Scientist: The target is a SUKH superfamily protein from Undibacterium.

Target sequence: MHADFKKWLIQAGICKENEIKGVAEAEIKSLEATFSVTLPGSYKDFLRQCGVSAGVFCQDVDFFYDEIVRLKDDFTDALDEWNKTFRPPEKAFVFSAYQGGSYHYFVCDGNDNPPIYVFYEENLEPVIVAAEFIEYMKKYISAHQGQRGQV

Starting binder sequence: GRVRMRRLKLKVEGATIVAVTRGDETKIYVEADNAETMKRVAEKVRKVLGIKEEPKYYVAAYPQHLKKVEGKFIVKNVDVEKLRELQ

Structure prediction before any mutation:
């Protein structure tokens, strides 16, 4: 099964095709080298299809290629500031953050479609919010359904 | 050295302002239950920080299913502490 995130965004009425831009393969490999991980195939599919931009999709979070390289460091800074003892596994990859107040990640452990963890400021431990990255993306796309305009 | 992320969260006149700074770039989010409140507070943010650009407006659809309205600024070299003047 192959997830077509670009098609889903268009069919949900969130984006026009010309608003959706993917990350080049060389940049994906550079990201894997930077973090010393092999990214899940489902997440790399997202990056290839939509990882640079997707119109109004996920504009309330850090989610896209020019934002994600800093998020693991941001998460560490937040955990320190919040006086938390939790630390993510070494192979954790933080792919989204809600305005510095929560951090969304998966563990790069060979699972092509991994569970998604979120650490919220008010909590001591992360929670699993989706069993699979693709399921997580379907939830986000569904939440944005019909959200095209500016107010 | 590495530049730490800094975050400021304020409540002003029925809106929430969050400013997230890393290095010389600040992302400022203004979120409210309705467009009128969000736009009014975003204009106060623009004025107090000297921002010339209009905010990007969007509807938040974060998993908590809040039907809030948000404006976002991405700006450089602003004095974020001036936001406290709006309290």
């Amino acid at each position: 099964m192959h997830a077509d995130f670009k098609k889903w965004l268009i069919q949900a009425g969130i984006c026009k095709e010309n608003e959706i831009k993917g990350v080049a393969e060389a940049e994906i490999k550079s990201l894997e080298a930077t973090f010393s991980v092999t990214l899940p195939g489902s997440y790399k599919d997202f990056l290839r299809q939509c990882g640079v931009s997707a119109g109004v999709f996920c504009q309330d979070v850090d989610f896209f290629y020019d934002e994600i390289v800093r998020l693991k460091d941001d998460f560490t800074d937040a955990l320190d500031e919040w006086n938390k003892t939790f630390r993510p596994p070494e192979k954790a990859f933080v792919f989204s953050a809600y305005q510095g107040g929560s951090y969304h990640y998966f563990v790069c452990d060979g699972n092509d479609n991994p569970p998604i963890y979120v650490f919220y400021e008010e909590n001591l431990e992360p929670v699993i919010v989706a069993a699979e990255f693709i399921e997580y993306m379907k939830k986000y796309i569904s939440a944005h359904q019909g959200q095209r305009g500016q107010v | 050295g590495r530049v730490r992320m800094r975050r400021l969260k304020l409540k002003v006149e029925g809106a929430t302002i969050v400013a997230v700074t890393r290095g010389d770039e600040t992302k400022i989010y203004v979120e409210a239950d309705n467009a009128e409140t969000m736009k009014r507070v975003a204009e106060k943010v623009r004025k107090v920080l000297g921002i010339k650009e209009e905010p990007k407006y969007y509807v938040a659809a974060y998993p908590q299913h809040l039907k809030k309205v948000e404006g976002k600024f991405i700006v450089k070299n602003v004095d974020v502490e001036k936001l406290r003047e709006l309290q």

All structures and binding effects here are computed predictions, with no experimental measurements behind them.

In the model, does M5R tighten or loosen the complex?

Colleague: It tightens the modelled complex and becomes the current lead. The binder's Met5, in a loop, rests against the target's Asp74 and makes a backbone hydrogen bond to Asp77. Arginine keeps both, adds a salt bridge to Glu81, and hydrogen-bonds to Tyr103 and the Gly100 backbone. Its length and positive, hydrogen-donating tip probably suit this acidic patch.

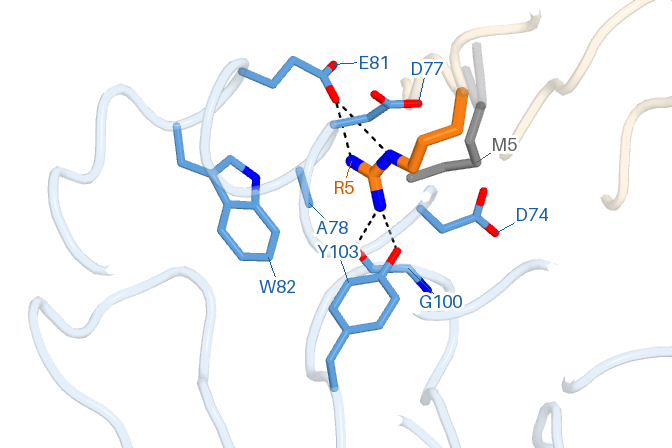
M5R beside the target's Asp74, Asp77, Glu81, Gly100 and Tyr103, with the old side chain gray, the new one orange and target residues blue. Here and below, any dashes link polar atoms that lie close in one sampled model; some don't hold up in repeat predictions, and the text doesn't count them.

Scientist: Would the V59I variant bind less well than the current lead?

Colleague: No, it is predicted to bind about as well, so the lead stands. Either residue at this binder strand position leans on the target's Gln147, and the extra carbon finds no new partner.

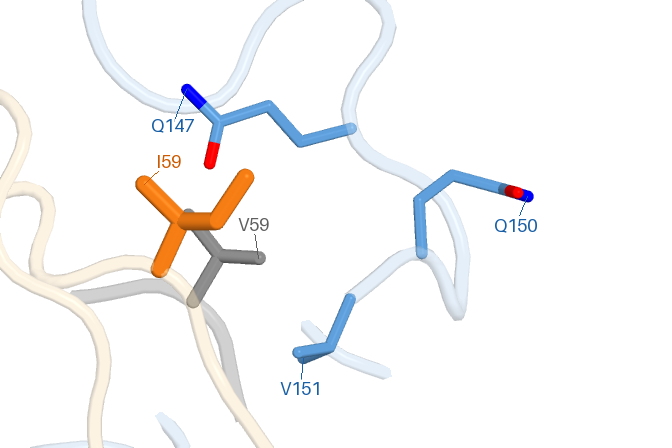
V59I with the target's Gln147, Gln150 and Val151.

Scientist: Would you expect R5S/Y62K to help the binder engage?

Colleague: No, it should hinder engagement severely. Serine only grazes the target's Asp74 and Asp77, giving up arginine's network. In another binder loop, Tyr62 lies against the target's Tyr98, His104 and Tyr140, whereas lysine retains only Tyr98. Both losses could matter, and this step cannot separate them.

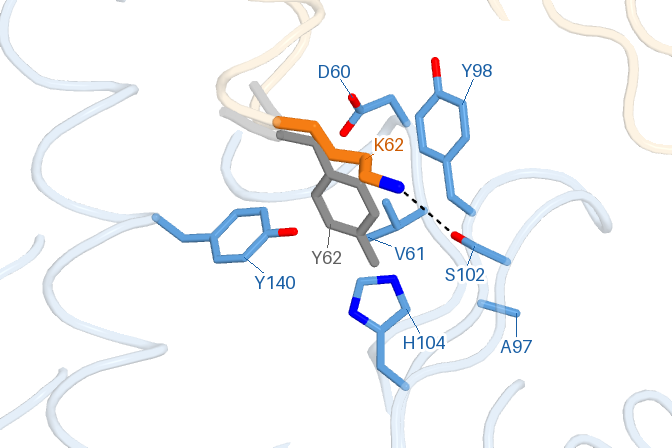
Y62K among the target's Tyr98, His104 and Tyr140.

Scientist: Does K27Q weaken or strengthen the binder's grip?

Colleague: Neither; the predicted grip is essentially unchanged, and the lead keeps lysine. The binder's Lys27, on a strand, forms salt bridges with the target's Asp62 and Glu67, while glutamine merely brushes Asp62 and Arg70. Those bridges seem dispensable, perhaps because water competes for the charges.

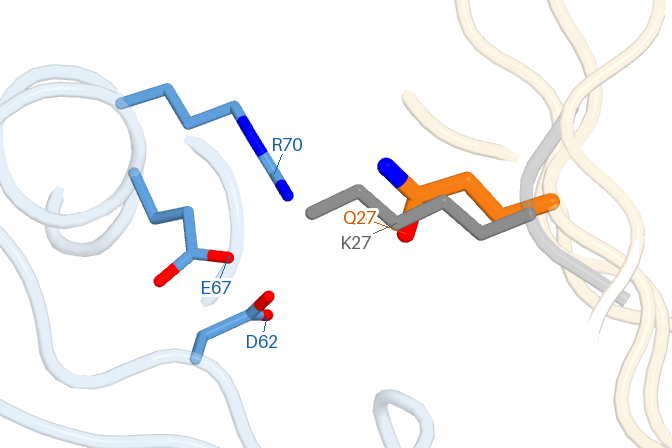
K27Q near the target's Asp62, Glu67 and Arg70.

Scientist: Is binding preserved, improved or reduced following H65N?

Colleague: Preserved, in the prediction, so histidine stays. This binder loop residue sits against the target's Tyr98, and asparagine hydrogen-bonds to it instead. One interaction apparently substitutes for the other.

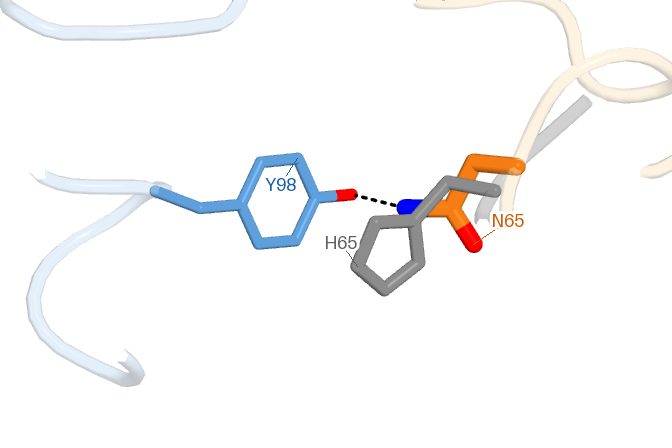
H65N beside the target's Tyr98.

Scientist: Should I prioritize R5Q/Y29F/A60W/A61Q when choosing binders to make?

Colleague: No, predicted binding falls. The binder's Gln5 still reaches the target's Asp74 and Tyr103 but loses the Glu81 salt bridge. On the binder's strands, Phe29 and Trp60 gain contact with the target's Asp60, and the tryptophan also meets His144. In the following loop, Gln61 gives up alanine's backbone bond to Asp60 and its fit against His144. Losing arginine is a plausible cause, but the mutations share the result.

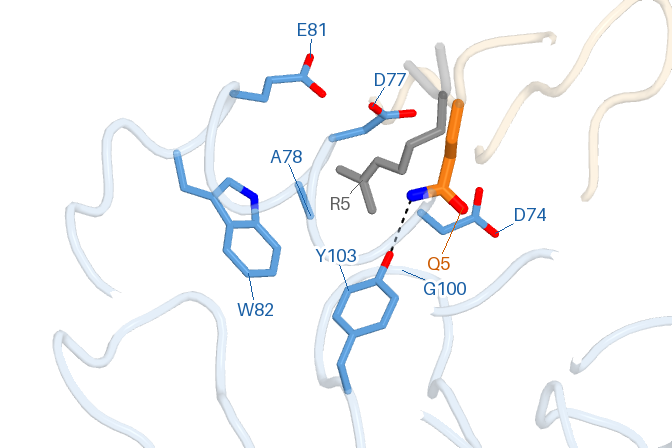
R5Q with the target's Asp74, Glu81 and Tyr103.

Scientist: Does R5E/R22L make the modelled complex tighter or looser?

Colleague: Looser, by the prediction. The binder's Glu5 has no lasting contact, as might be expected of an acid facing acids, and its neighbor Arg6 takes over the target's Glu81 and Gly100. On a binder strand, Leu22 still touches the target's Asp74 but cannot form arginine's salt bridge. Either mutation may contribute.

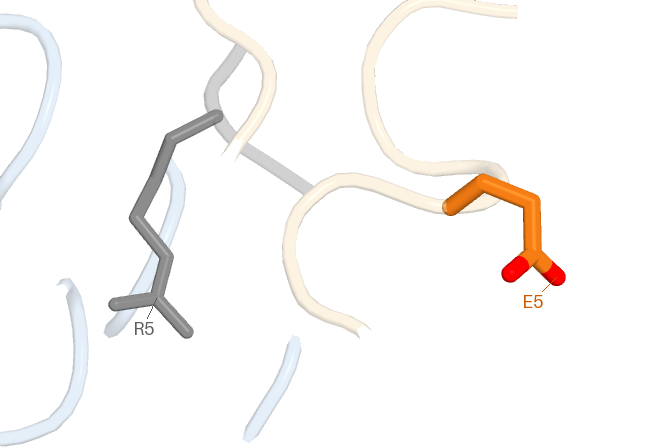
R5E, with the old binder laid onto the new pose and no target residue close enough to draw.

Scientist: Would A35V bind less well than the current lead?

Colleague: No, about as well in the model, and it is not kept. Ala35, in the binder's helix, only skims the target's Val151, and valine makes no stable contact, so little seems at stake.

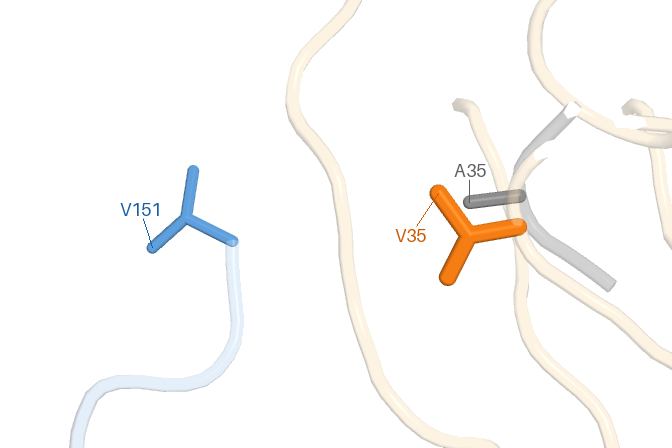
A35V near the target's Val151.

Scientist: Do you expect R5N to help engagement?

Colleague: No, it should hinder it. The binder's Asn5 hydrogen-bonds to the target's Asp74 but loses the links to Asp77, Glu81, Gly100 and Tyr103. This mutation comes alone, so it shows directly that a short, neutral polar side chain does not replace arginine in the model.

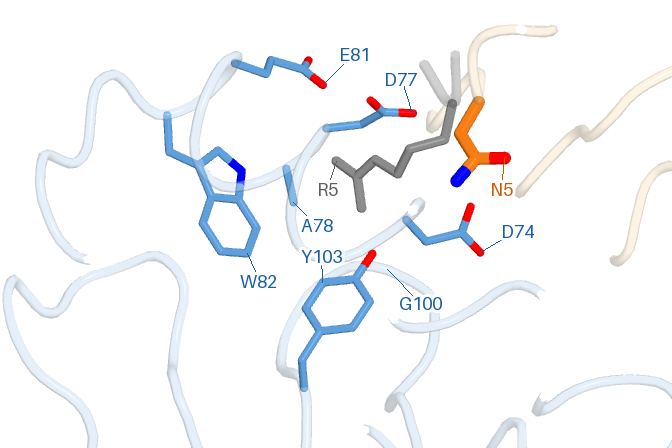
R5N with the target's Asp74, Asp77, Glu81, Gly100 and Tyr103.

Scientist: Is the grip weaker or stronger with V20S/K67G?

Colleague: Stronger, as predicted, and this becomes the current lead. Both sit on binder strands. Val20 lightly touches the target's Gln99 and Gly100, and serine drops even that. Lys67 has no steady partner, but glycine makes a backbone hydrogen bond to the target's Gln147. Glycine's flexibility may let the chain settle closer, though neither mutation is tested alone.

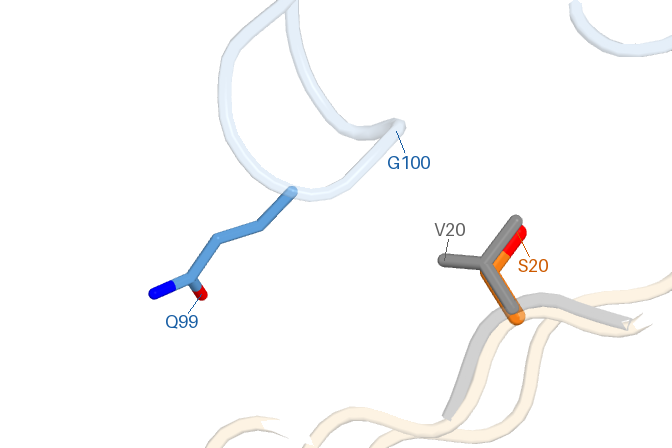
V20S near the target's Gln99 and Gly100.

Scientist: Does R6Y/A60G preserve, improve or reduce binding?

Colleague: It sharply reduces predicted binding, so the lead stands. These binder strand residues make only faint contacts: Arg6 with the target's Glu81, and Ala60 with Asp60, Tyr98 and Gln147. Tyrosine loses the Glu81 contact and glycine the Tyr98 one, while the binder's Arg4 leaves the target's Asp77 and Asp80. Glycine might destabilize the strand, but the contacts do not clearly explain so large a drop.

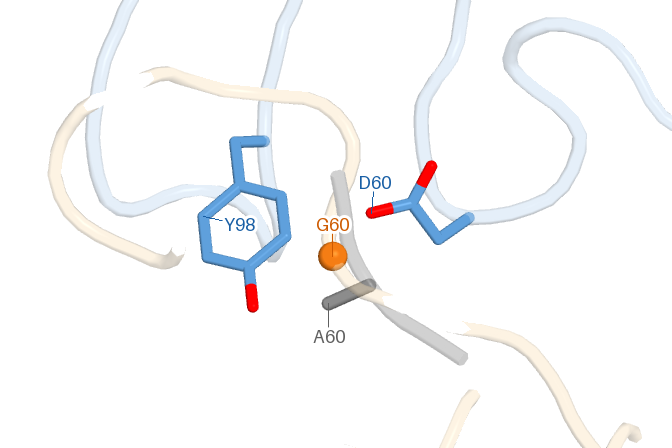
A60G beside the target's Asp60 and Tyr98.

Scientist: Does I74E deserve priority?

Colleague: No, computed binding falls. The binder's Ile74, on a strand, has no steady target contact, whereas glutamate puts a negative charge near the target's Glu67. The binder's Arg22 also loses its salt bridge to Asp77. Repulsion may impose a cost here.

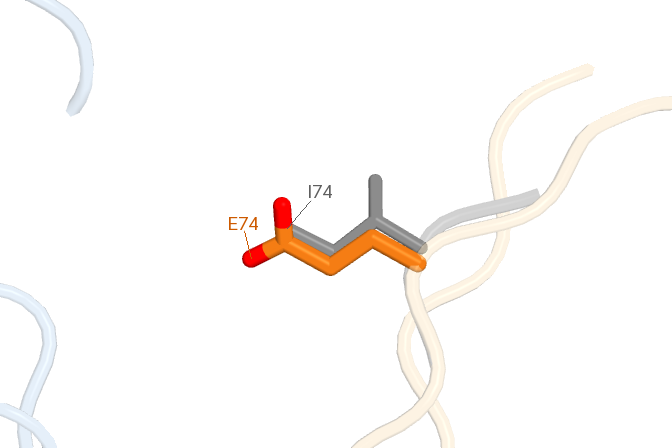
I74E, with no target residue close enough to draw.

Scientist: In the model, does K39L/Y58N/A60V/A61M tighten or loosen the complex?

Colleague: Neither; the modelled complex holds about as well, and none is kept. In the binder's helix, Leu39 loses lysine's contact with the target's Val151. The binder's Asn58 stays against Gln59 and adds a bond to its backbone, and Val60 meets Tyr98. The binder's Met61 keeps the backbone bond to Asp60 while trading Tyr140 for Gln147. Gains and losses may cancel.

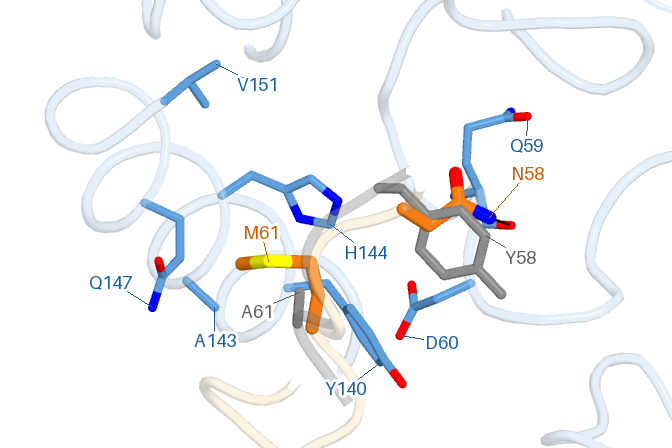
A61M and Y58N with the target's Gln59, Asp60, Tyr140, His144 and Gln147.

Scientist: Would R5Y/M38F bind less well than the current lead?

Colleague: Yes, far less well by prediction. The binder's Tyr5 lies against the target's Asp77, Ala78, Glu81 and Trp82 and still bonds to Gly100, but the Glu81 salt bridge and Tyr103 hydrogen bond disappear. In the binder's helix, Phe38 loses methionine's faint touch on Val151. Bulk seems a poor substitute for charge at position 5, although phenylalanine may share the blame.

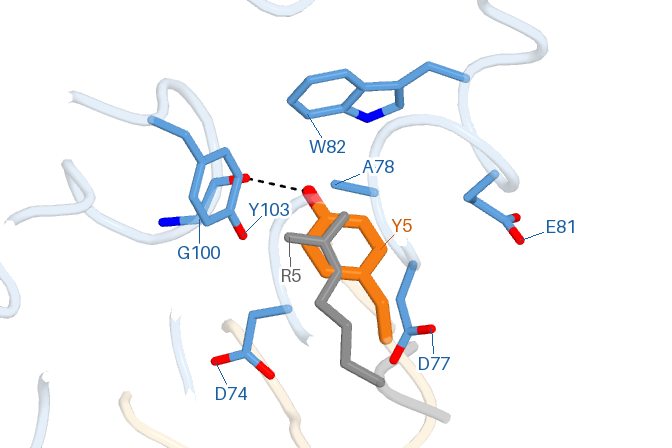
R5Y among the target's Asp77, Ala78, Glu81, Trp82 and Gly100.

Scientist: Would you expect S20V/V59I/G71A/I74E to help the binder engage?

Colleague: Yes, it should help, and it becomes the current lead. All lie on binder strands. Val20 again brushes the target's Gln99 and Gly100, and Ile59 adds Val151 to valine's contacts with Gln147 and Gly149. Ala71, like glycine, has no steady partner but might stiffen the strand. The binder's Glu74 still sits near the target's Glu67. Alone, on earlier leads, V59I is neutral and I74E harmful, so any repulsion seems outweighed here and no single mutation earns the credit.

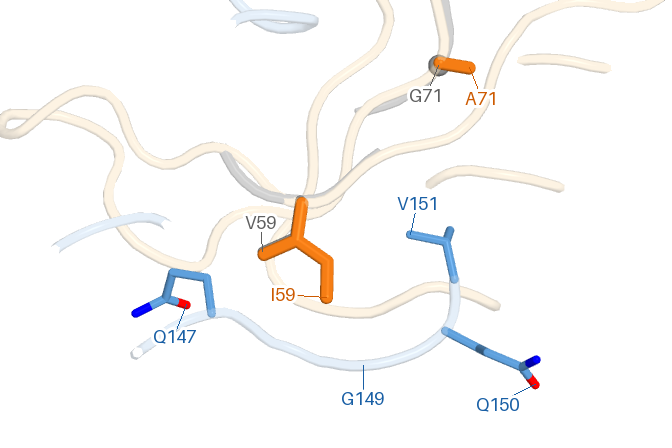
V59I and G71A with the target's Gln147, Gly149 and Val151.

Scientist: Does I59L weaken or strengthen the grip?

Colleague: Neither, in the prediction, so isoleucine stays. Leucine keeps the target's Gln147 and Val151 but loses Gly149, while the binder's Ala60 gains a backbone bond to Gln147. The exact branching of this hydrophobic side chain seems to matter little.

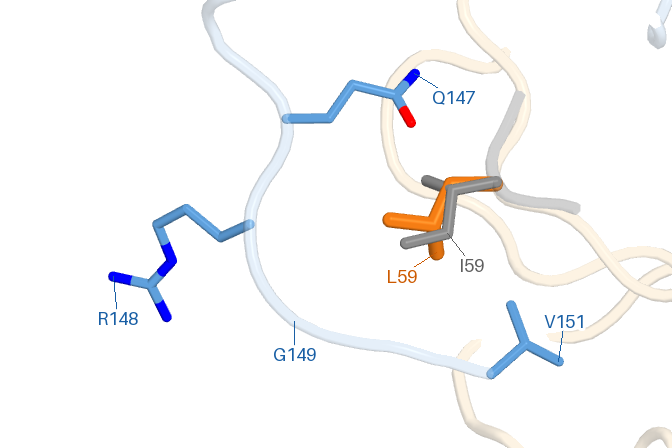
I59L beside the target's Gln147, Gly149 and Val151.

Scientist: Is binding preserved, improved or reduced after R2K?

Colleague: Predicted binding is preserved, and the lead is unchanged. Arg2, in the binder's opening loop, forms a salt bridge with the target's Asp77, while lysine finds no lasting partner. The bridge may be redundant, since the binder's Arg4 and Arg5 also engage Asp77.

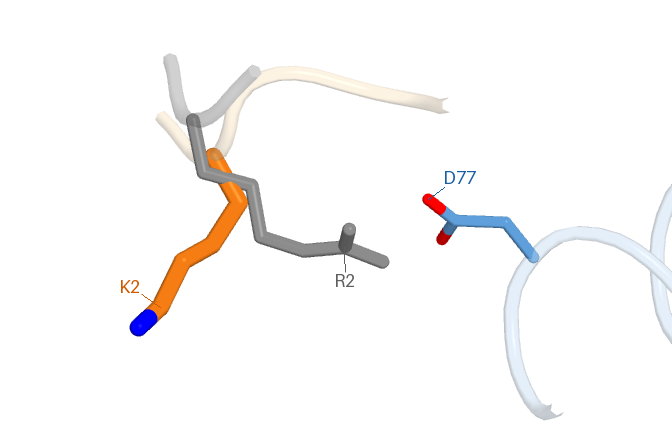
R2K near the target's Asp77.

Scientist: Should I prioritize R4Y?

Colleague: There is no particular reason to; predicted binding is about the same, and arginine stays. In that same binder loop, tyrosine still rests against the target's Asp77 but loses the salt bridges to Asp77 and Asp80. Charge appears less important here than at position 5.

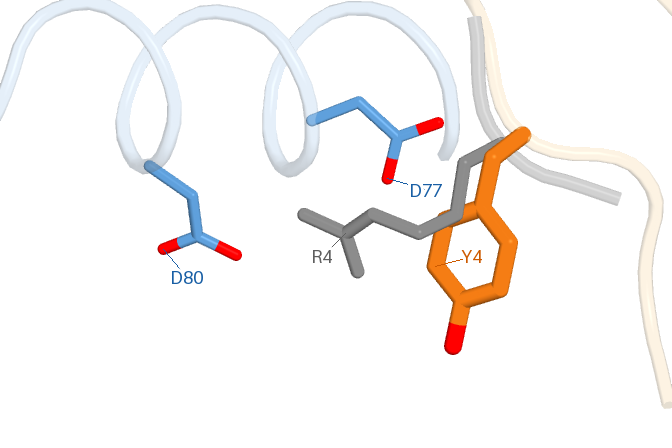
R4Y with the target's Asp77 and Asp80.

Scientist: Does Y62H tighten or loosen the modelled complex?

Colleague: It loosens it in the model, and is not kept. Histidine retains the backbone bond to the target's Asp60 and the contact with Tyr98. It loses tyrosine's fit against Val61 and His104, along with the hydrogen bonds to Ser102 and His104. The larger ring and its hydroxyl probably reach where histidine cannot.

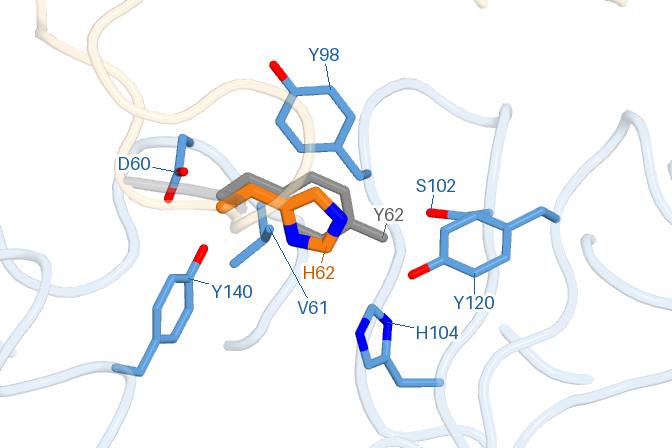
Y62H among the target's Asp60, Val61, Tyr98, Ser102 and His104.

Scientist: Which design is best overall?

Colleague: The current lead, which carries M5R/V59I/K67G/G71A/I74E, with Val20 restored. It is predicted to bind far better than the starting design, and its interface is modelled with confidence.

Final binder sequence: GRVRRRRLKLKVEGATIVAVTRGDETKIYVEADNAETMKRVAEKVRKVLGIKEEPKYYIAAYPQHLGKVEAKFEVKNVDVEKLRELQ

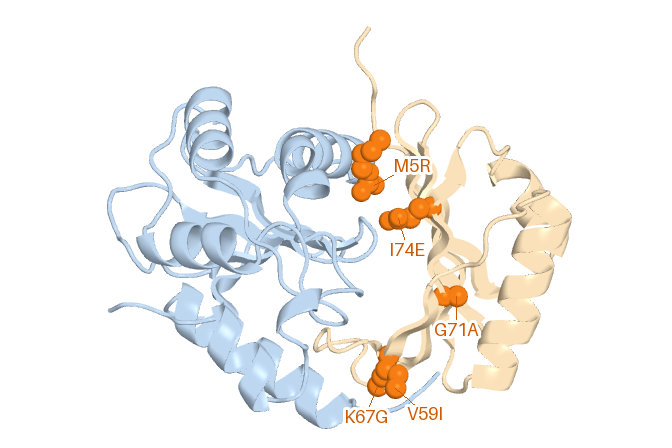
The whole final complex, with the target pale blue, the binder pale orange and side chains that differ from the start as orange spheres.

Scientist: What does this target want from a binder?

Colleague: The predictions most clearly favor arginine at binder position 5, long and positive enough to link the target's Asp77, Glu81, Gly100 and Tyr103. They also favor tyrosine at binder position 62, set against Val61 and Tyr98 and hydrogen-bonded to Ser102 and His104. Every design that replaces either residue fares worse, though often alongside other mutations.

Around these anchors, the models accept valine, isoleucine or leucine at binder position 59, near the target's Gln147 and Val151. The binder's Gly67 and Ala71 belong to favored combinations but are untested alone. The salt bridges from its Arg2, Arg4 and Lys27 each appear dispensable individually.

The predictions argue against short, neutral or acidic side chains at binder position 5, and against histidine or lysine at 62. They also suggest caution with R6Y/A60G, and with an acid at binder position 74, which costs predicted binding alone even though the best design carries it.